Researcher: The target is a Sel1 repeat family protein from unclassified Elusimicrobiota.

Target sequence: MSDDQTRGSAEPLQGALEMLFSGKRDEEAFRHLLAIAESGNPQGQYIAGMLYALGKGIAKDMVKAAHWLARAAEQGHQDAQFELSLRRLAPSGASSN

Starting minibinder: QRRKEIIKNGRKLLASLEKRLIKEEAKEEAAREEDTPEARAIRENYRFLKRAFYWYKRLFNNFIAEQEKEEEEEEEEEEEEEEEQ

Modeller: All structures and outcomes here are computed predictions, and real binding may differ.

Researcher: Is the I6W/R20D/R51V/Y56V design worth synthesizing for tighter binding? The starting binder has no reliable pose, so these residues have no assigned partners.

Modeller: No, it is predicted to bind worse. It cannot be placed reliably either, so contacts offer no explanation. The starting sequence remains the template.

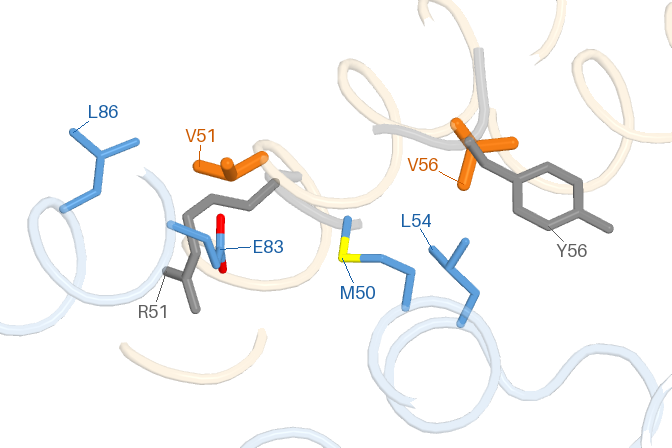
R51V/Y56V near target Met50, Leu54, Glu83 and Leu86, with the old binder overlaid on the new pose, old side chains gray, new ones orange and target residues blue. These views use one predicted model apiece and draw its polar contacts as dashes; the text follows the consensus of the predictions, so the two can differ.

Researcher: Does L13F/N45E, at two more positions without assigned partners, make a better binder?

Modeller: Yes, a far better one in the prediction, and it becomes the template. A defined pose appears, with binder Phe13 against target Lys56 and binder Glu45 forming a salt bridge to target Lys60. Either the ring packing or the charge pairing could be responsible.

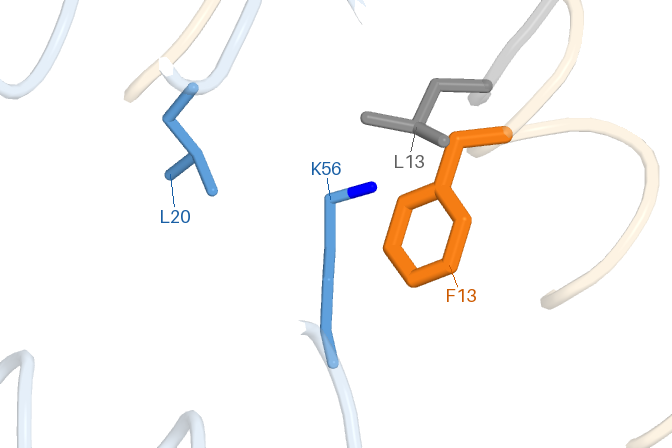
L13F beside target Leu20 and Lys56.

Researcher: Does R20Q/R51D/L59N/F63E reduce the hold? Binder Arg20 hydrogen-bonds to the target's Leu54 backbone, and Arg51 pairs with target Glu83 and touches Leu86. Binder Leu59 and Phe63 share target Phe21, also touching Leu17 and Glu18 respectively.

Modeller: Yes, the predicted hold is greatly reduced and the pose becomes uncertain, so the template stays. Placing acids near target glutamates and stripping hydrophobic cover from target Phe21 could both contribute.

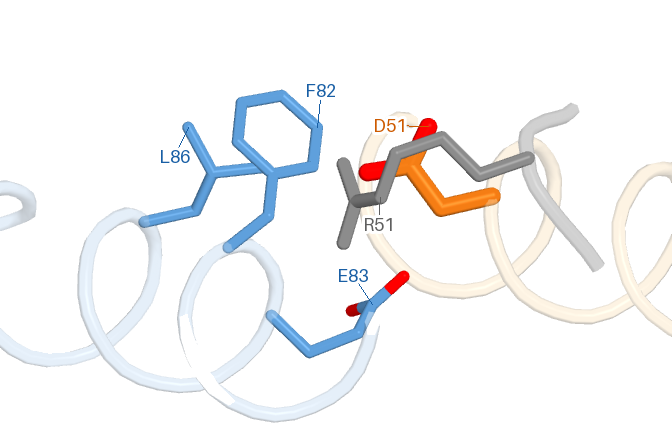
R51D overlaid on the earlier pose, near target Phe82, Glu83 and Leu86.

Researcher: Classify F13I/Y56R: enhancing, neutral or detrimental? Binder Phe13 rests on target Lys56, and binder Tyr56 on target Phe21.

Modeller: Strongly detrimental to predicted affinity, with no dependable pose left. Two rings disappear and a positive charge arrives near target Lys56, but these effects cannot be separated. Neither substitution is kept.

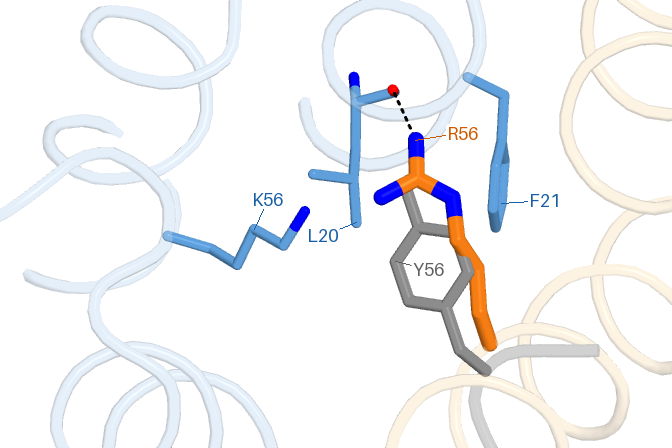
Y56R near target Leu20, Phe21 and Lys56.

Researcher: Say we introduce L17F/E33D. Binder Leu17 grazes target Leu54, while Glu33, in the binder's loop, has no lasting partner. Gain, loss or no real change?

Modeller: A predicted gain, and both enter the template. Binder Phe17 packs against target Leu54, and binder Phe48 picks up target Glu83, though binder Ile6 leaves target Ser22. The larger ring plausibly closes a gap, although it is not tested alone.

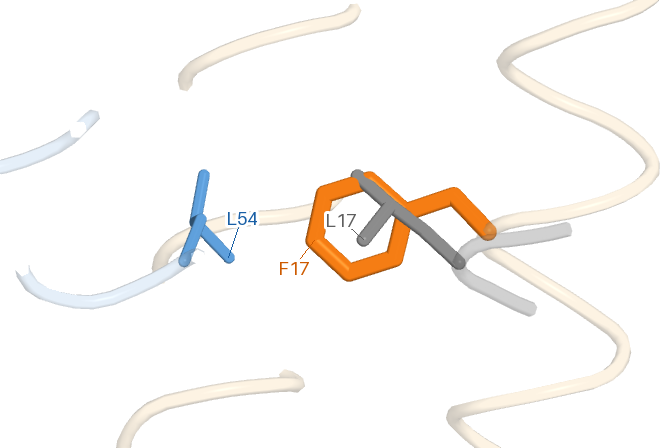
L17F beside target Leu54.

Researcher: Binder Tyr56 now touches target Phe21 and Lys56. Is Y56F worth making?

Modeller: No, expected binding is worse, so tyrosine stays. The new ring trades those partners for target Leu54, and binder Phe48 loses target Arg87. The hydroxyl seems to matter, though no hydrogen bond explains why.

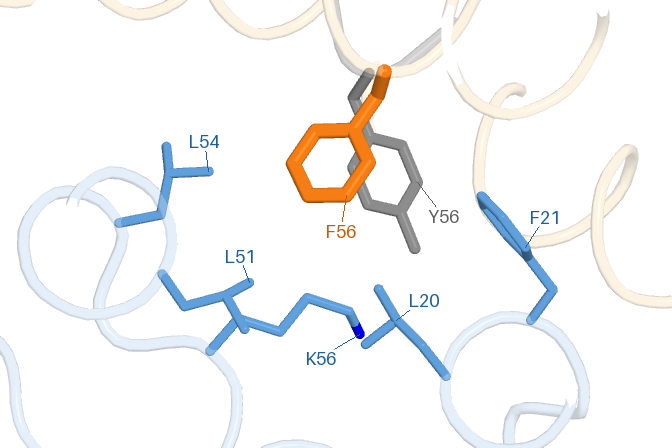
Y56F among target Leu20, Phe21, Leu54 and Lys56.

Researcher: Binder Arg20 only brushes target Leu54 in this template. Does R20M improve the binder?

Modeller: No, predicted binding is about the same, and arginine stays. Methionine finds no stable partner, and binder Phe17 loses target Leu54. The arginine apparently contributes little in this template.

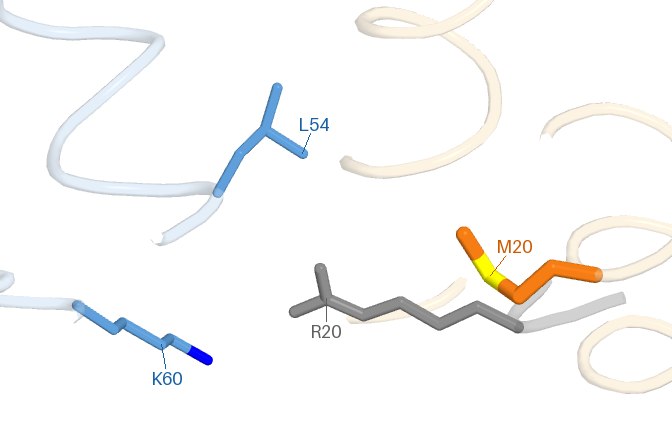
R20M near target Leu54 and Lys60.

Researcher: Does F13Q, replacing the ring against target Lys56, loosen the hold?

Modeller: No, the modelled hold becomes firmer, making this the template. Binder Gln13 hydrogen-bonds to the backbone of target Leu20 and Phe21, suggesting that an amide satisfying backbone groups suits this spot better than a ring. Target Arg87 also loses its contact with binder Phe48 and its potentially repulsive closeness to binder Arg51.

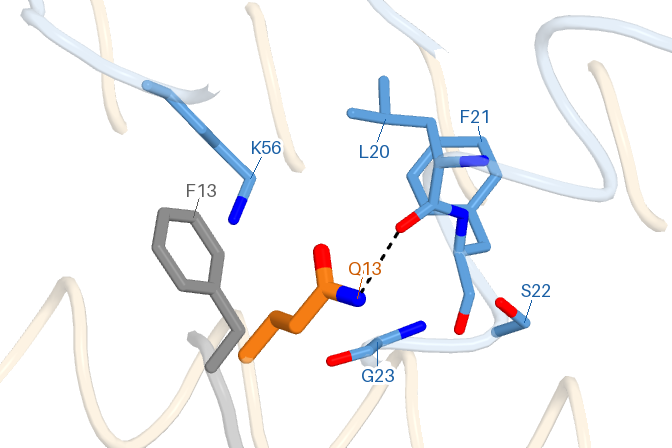
F13Q beside target Leu20, Phe21, Ser22 and Lys56.

Researcher: How would you classify N9Y/R20N/W55M/R58Y? Binder Asn9 and Arg20 bond to the target backbone at Ser22 and Leu54 respectively. Binder Trp55 covers target Tyr46, Ile47 and Met50, while binder Arg58 has no regular partner.

Modeller: Strongly detrimental in the prediction, so the template stands. Both backbone bonds vanish, with binder Tyr9 lying against target Ser22 and Lys24. Binder Met55 misses target Ile47, binder Tyr58 stays unengaged, and binder Gln13 and Leu59 lose target Phe21. Lost hydrogen bonds and thinner packing probably share the blame.

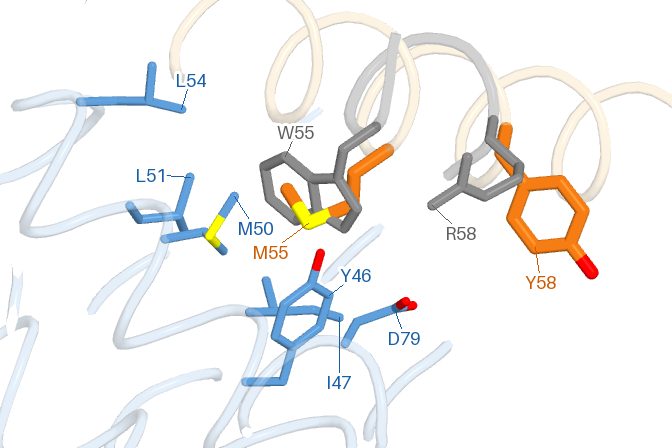
W55M/R58Y with target Tyr46, Ile47, Met50 and Asp79.

Researcher: Suppose we make W55F/Y56F. Binder Trp55 covers that same patch, and binder Tyr56 meets target Leu20, Phe21 and Lys56. Gain, loss or neither?

Modeller: A predicted loss, so neither is kept. Both rings retain their partners and binder Phe48 regains target Arg87, but binder Arg20 loses its backbone bond. Since Y56F alone is unfavorable in an earlier template, W55F is not necessarily at fault.

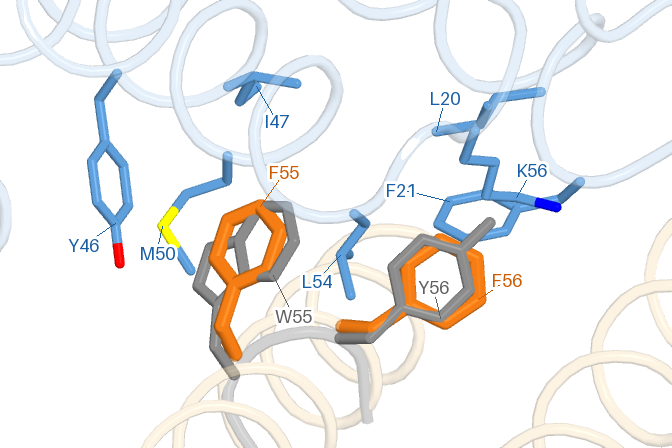
W55F/Y56F among target Phe21, Tyr46, Ile47, Met50 and Lys56.

Researcher: Is E45M/F63H worth synthesizing? Binder Glu45 pairs with target Lys60, and binder Phe63 lies across target Gln14, Leu17, Glu18 and Phe21.

Modeller: No, it is predicted to bind far worse, in a different pose, and is dropped. Binder Met45 touches target Leu54 and Lys56, while binder His63 disengages. The salt bridge and phenyl ring may fix opposite ends of the second helix's binding face.

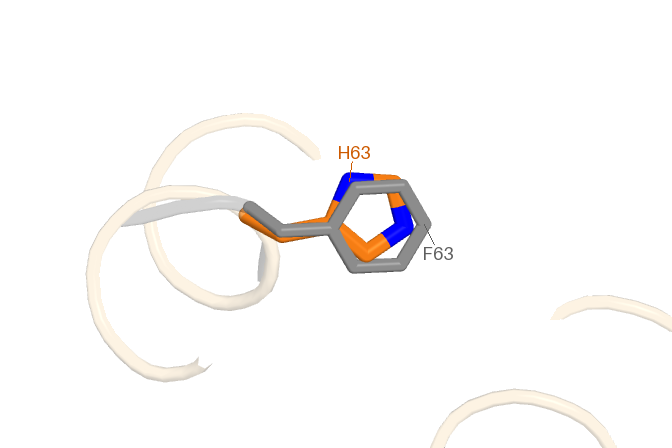
F63H with the old binder overlaid on the new pose and no target residue near enough to draw.

Researcher: Does N9R/F17E make a better binder? Binder Asn9 bonds to the target's Ser22 backbone, and binder Phe17 covers target Leu54.

Modeller: No, a far worse one by prediction, leaving the template unchanged. Binder Glu17 gains a salt bridge to target Lys56, but target Leu54 loses packing from binder positions 17 and 48. Binder Arg9 gives up the backbone bond and approaches positively charged target Lys24. Repulsion and lost contacts likely outweigh the new bridge.

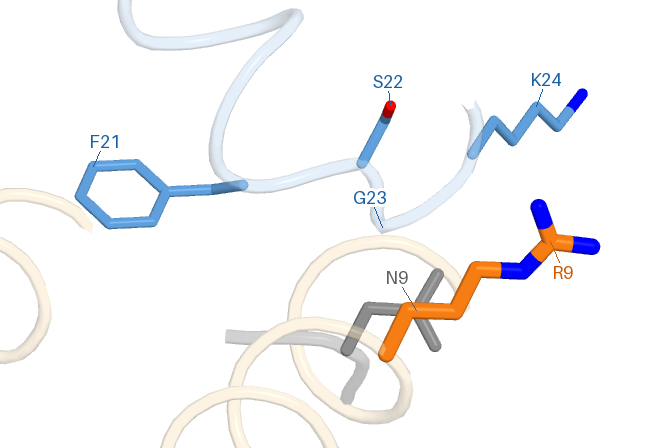
N9R near target Phe21, Ser22, Gly23 and Lys24.

Researcher: Binder Leu59 touches target Leu17 and Phe21. Does L59I weaken the hold?

Modeller: Yes, the computed hold is reduced, so leucine stays. Isoleucine keeps target Phe21 but misses Leu17, probably because branching nearer the backbone fits this spot less well.

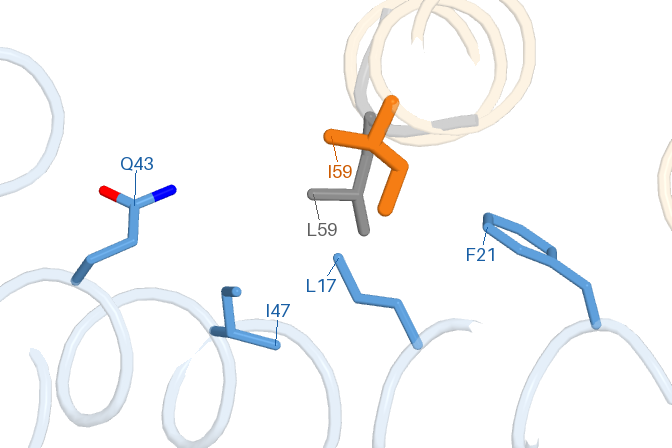
L59I among target Leu17, Phe21, Gln43 and Ile47.

Researcher: Is F17M/R20K/R51F/Y56I enhancing, neutral or detrimental? Binder Phe17 and Arg20 engage target Leu54, Arg51 meets target Glu83 and Leu86, and Tyr56 meets target Leu20, Phe21 and Lys56.

Modeller: Strongly detrimental to modelled affinity, and it is set aside. Binder Met17 and Lys20 disengage, binder Phe51 shifts to target Met50 and Leu54, and binder Ile56 keeps only target Lys56. The salt bridges to target Glu83 and Lys60 disappear. A new hydrogen bond from binder Trp55 to target Tyr46 apparently cannot compensate.

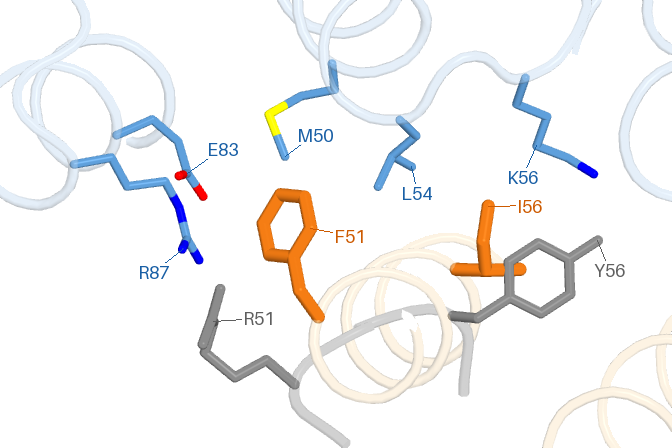
R51F/Y56I near target Met50, Leu54, Lys56 and Glu83, with the old binder overlaid on the new pose.

Researcher: Say we introduce R2H/I6V/I22E/Q67M. Binder Arg2 and Ile22 lack steady partners, Ile6 touches target Glu18 and Phe21, and binder Gln67 skims target Gln14. Gain, loss or no real change?

Modeller: A predicted gain, and all four join the template. Binder His2 hydrogen-bonds to target Glu18, and binder Val6 adds target Ser22. Binder Glu22 and Met67 add no contacts. Elsewhere, binder Glu45 and Phe48 engage target Arg88, and the binder's Phe63 backbone bonds to target Gln14. Better overall seating is plausible, but no single substitution can take credit.

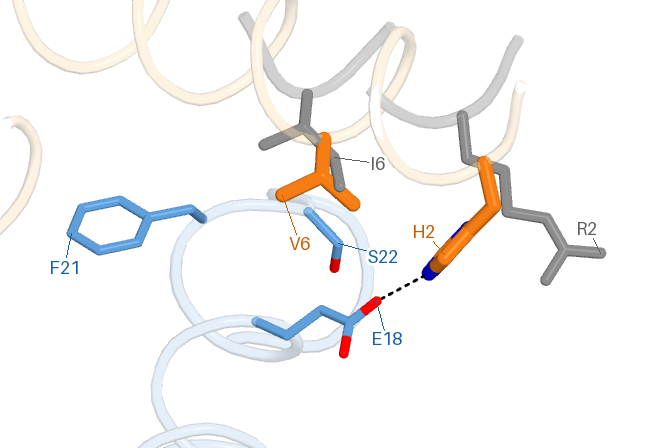
I6V/R2H beside target Glu18, Phe21 and Ser22.

Researcher: Does E5D/Q13A/E44I/A52H reduce the hold? Binder Glu5 has no lasting partner, and Gln13 bonds to the target backbone at Leu20 and Phe21. Binder Glu44 grazes target Arg88, and binder Ala52 sits against target Leu54.

Modeller: Yes, the expected hold drops sharply and no trustworthy pose remains, so the template stays. Removing the glutamine's hydrogen bonds and crowding target Leu54 with histidine are both plausible causes.

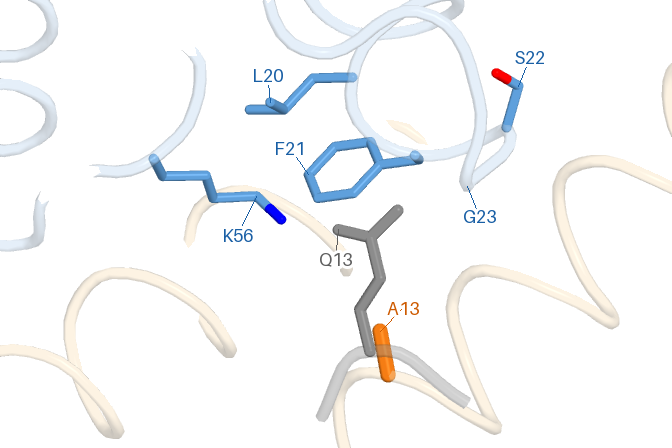
Q13A near target Leu20, Phe21, Ser22 and Lys56.

Researcher: Which design is best overall?

Modeller: The one combining R2H/I6V/L13Q/L17F/I22E/E33D/N45E/Q67M. It has a confidently modelled interface and is predicted to bind far better than the start.

Final sequence: QHRKEVIKNGRKQLASFEKRLEKEEAKEEAARDEDTPEARAIREEYRFLKRAFYWYKRLFNNFIAEMEKEEEEEEEEEEEEEEEQ

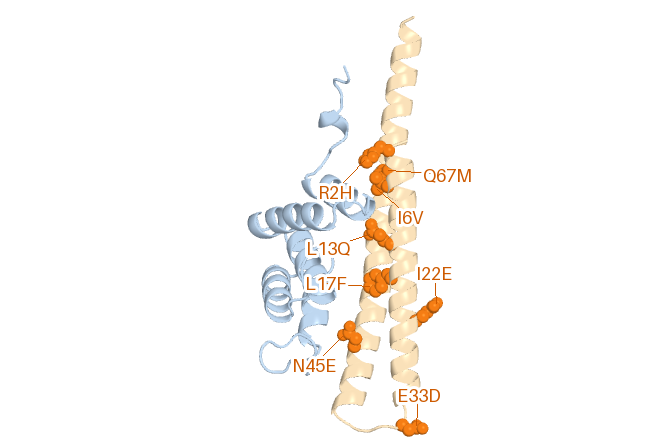
The final complex, with the target pale blue, the binder pale orange and side chains differing from the start as orange spheres.

Researcher: What does this target want from a binder?

Modeller: The predictions favor hydrophobic cover for target Phe21 and its neighbors from binder Val6, Tyr56, Leu59, Phe60 and Phe63. Binder Trp55 covers target Tyr46, Ile47 and Met50, while binder Phe17, Phe48 and small Ala52 surround target Leu54.

Around that core, they favor neutral amides at binder positions 9 and 13 to bond with the target backbone. They also favor matched charges, with binder Glu45 facing target Lys60 and Arg88, and binder Arg51 facing target Glu83.

The clearest predicted preferences in the binder come from single substitutions: glutamine over phenylalanine at 13, tyrosine over phenylalanine at 56, and leucine over isoleucine at 59. More tentatively, the combined substitutions argue against polar replacements in the hydrophobic core, breaking those salt bridges, bulk at binder position 52, and positive charge beside target Lys24.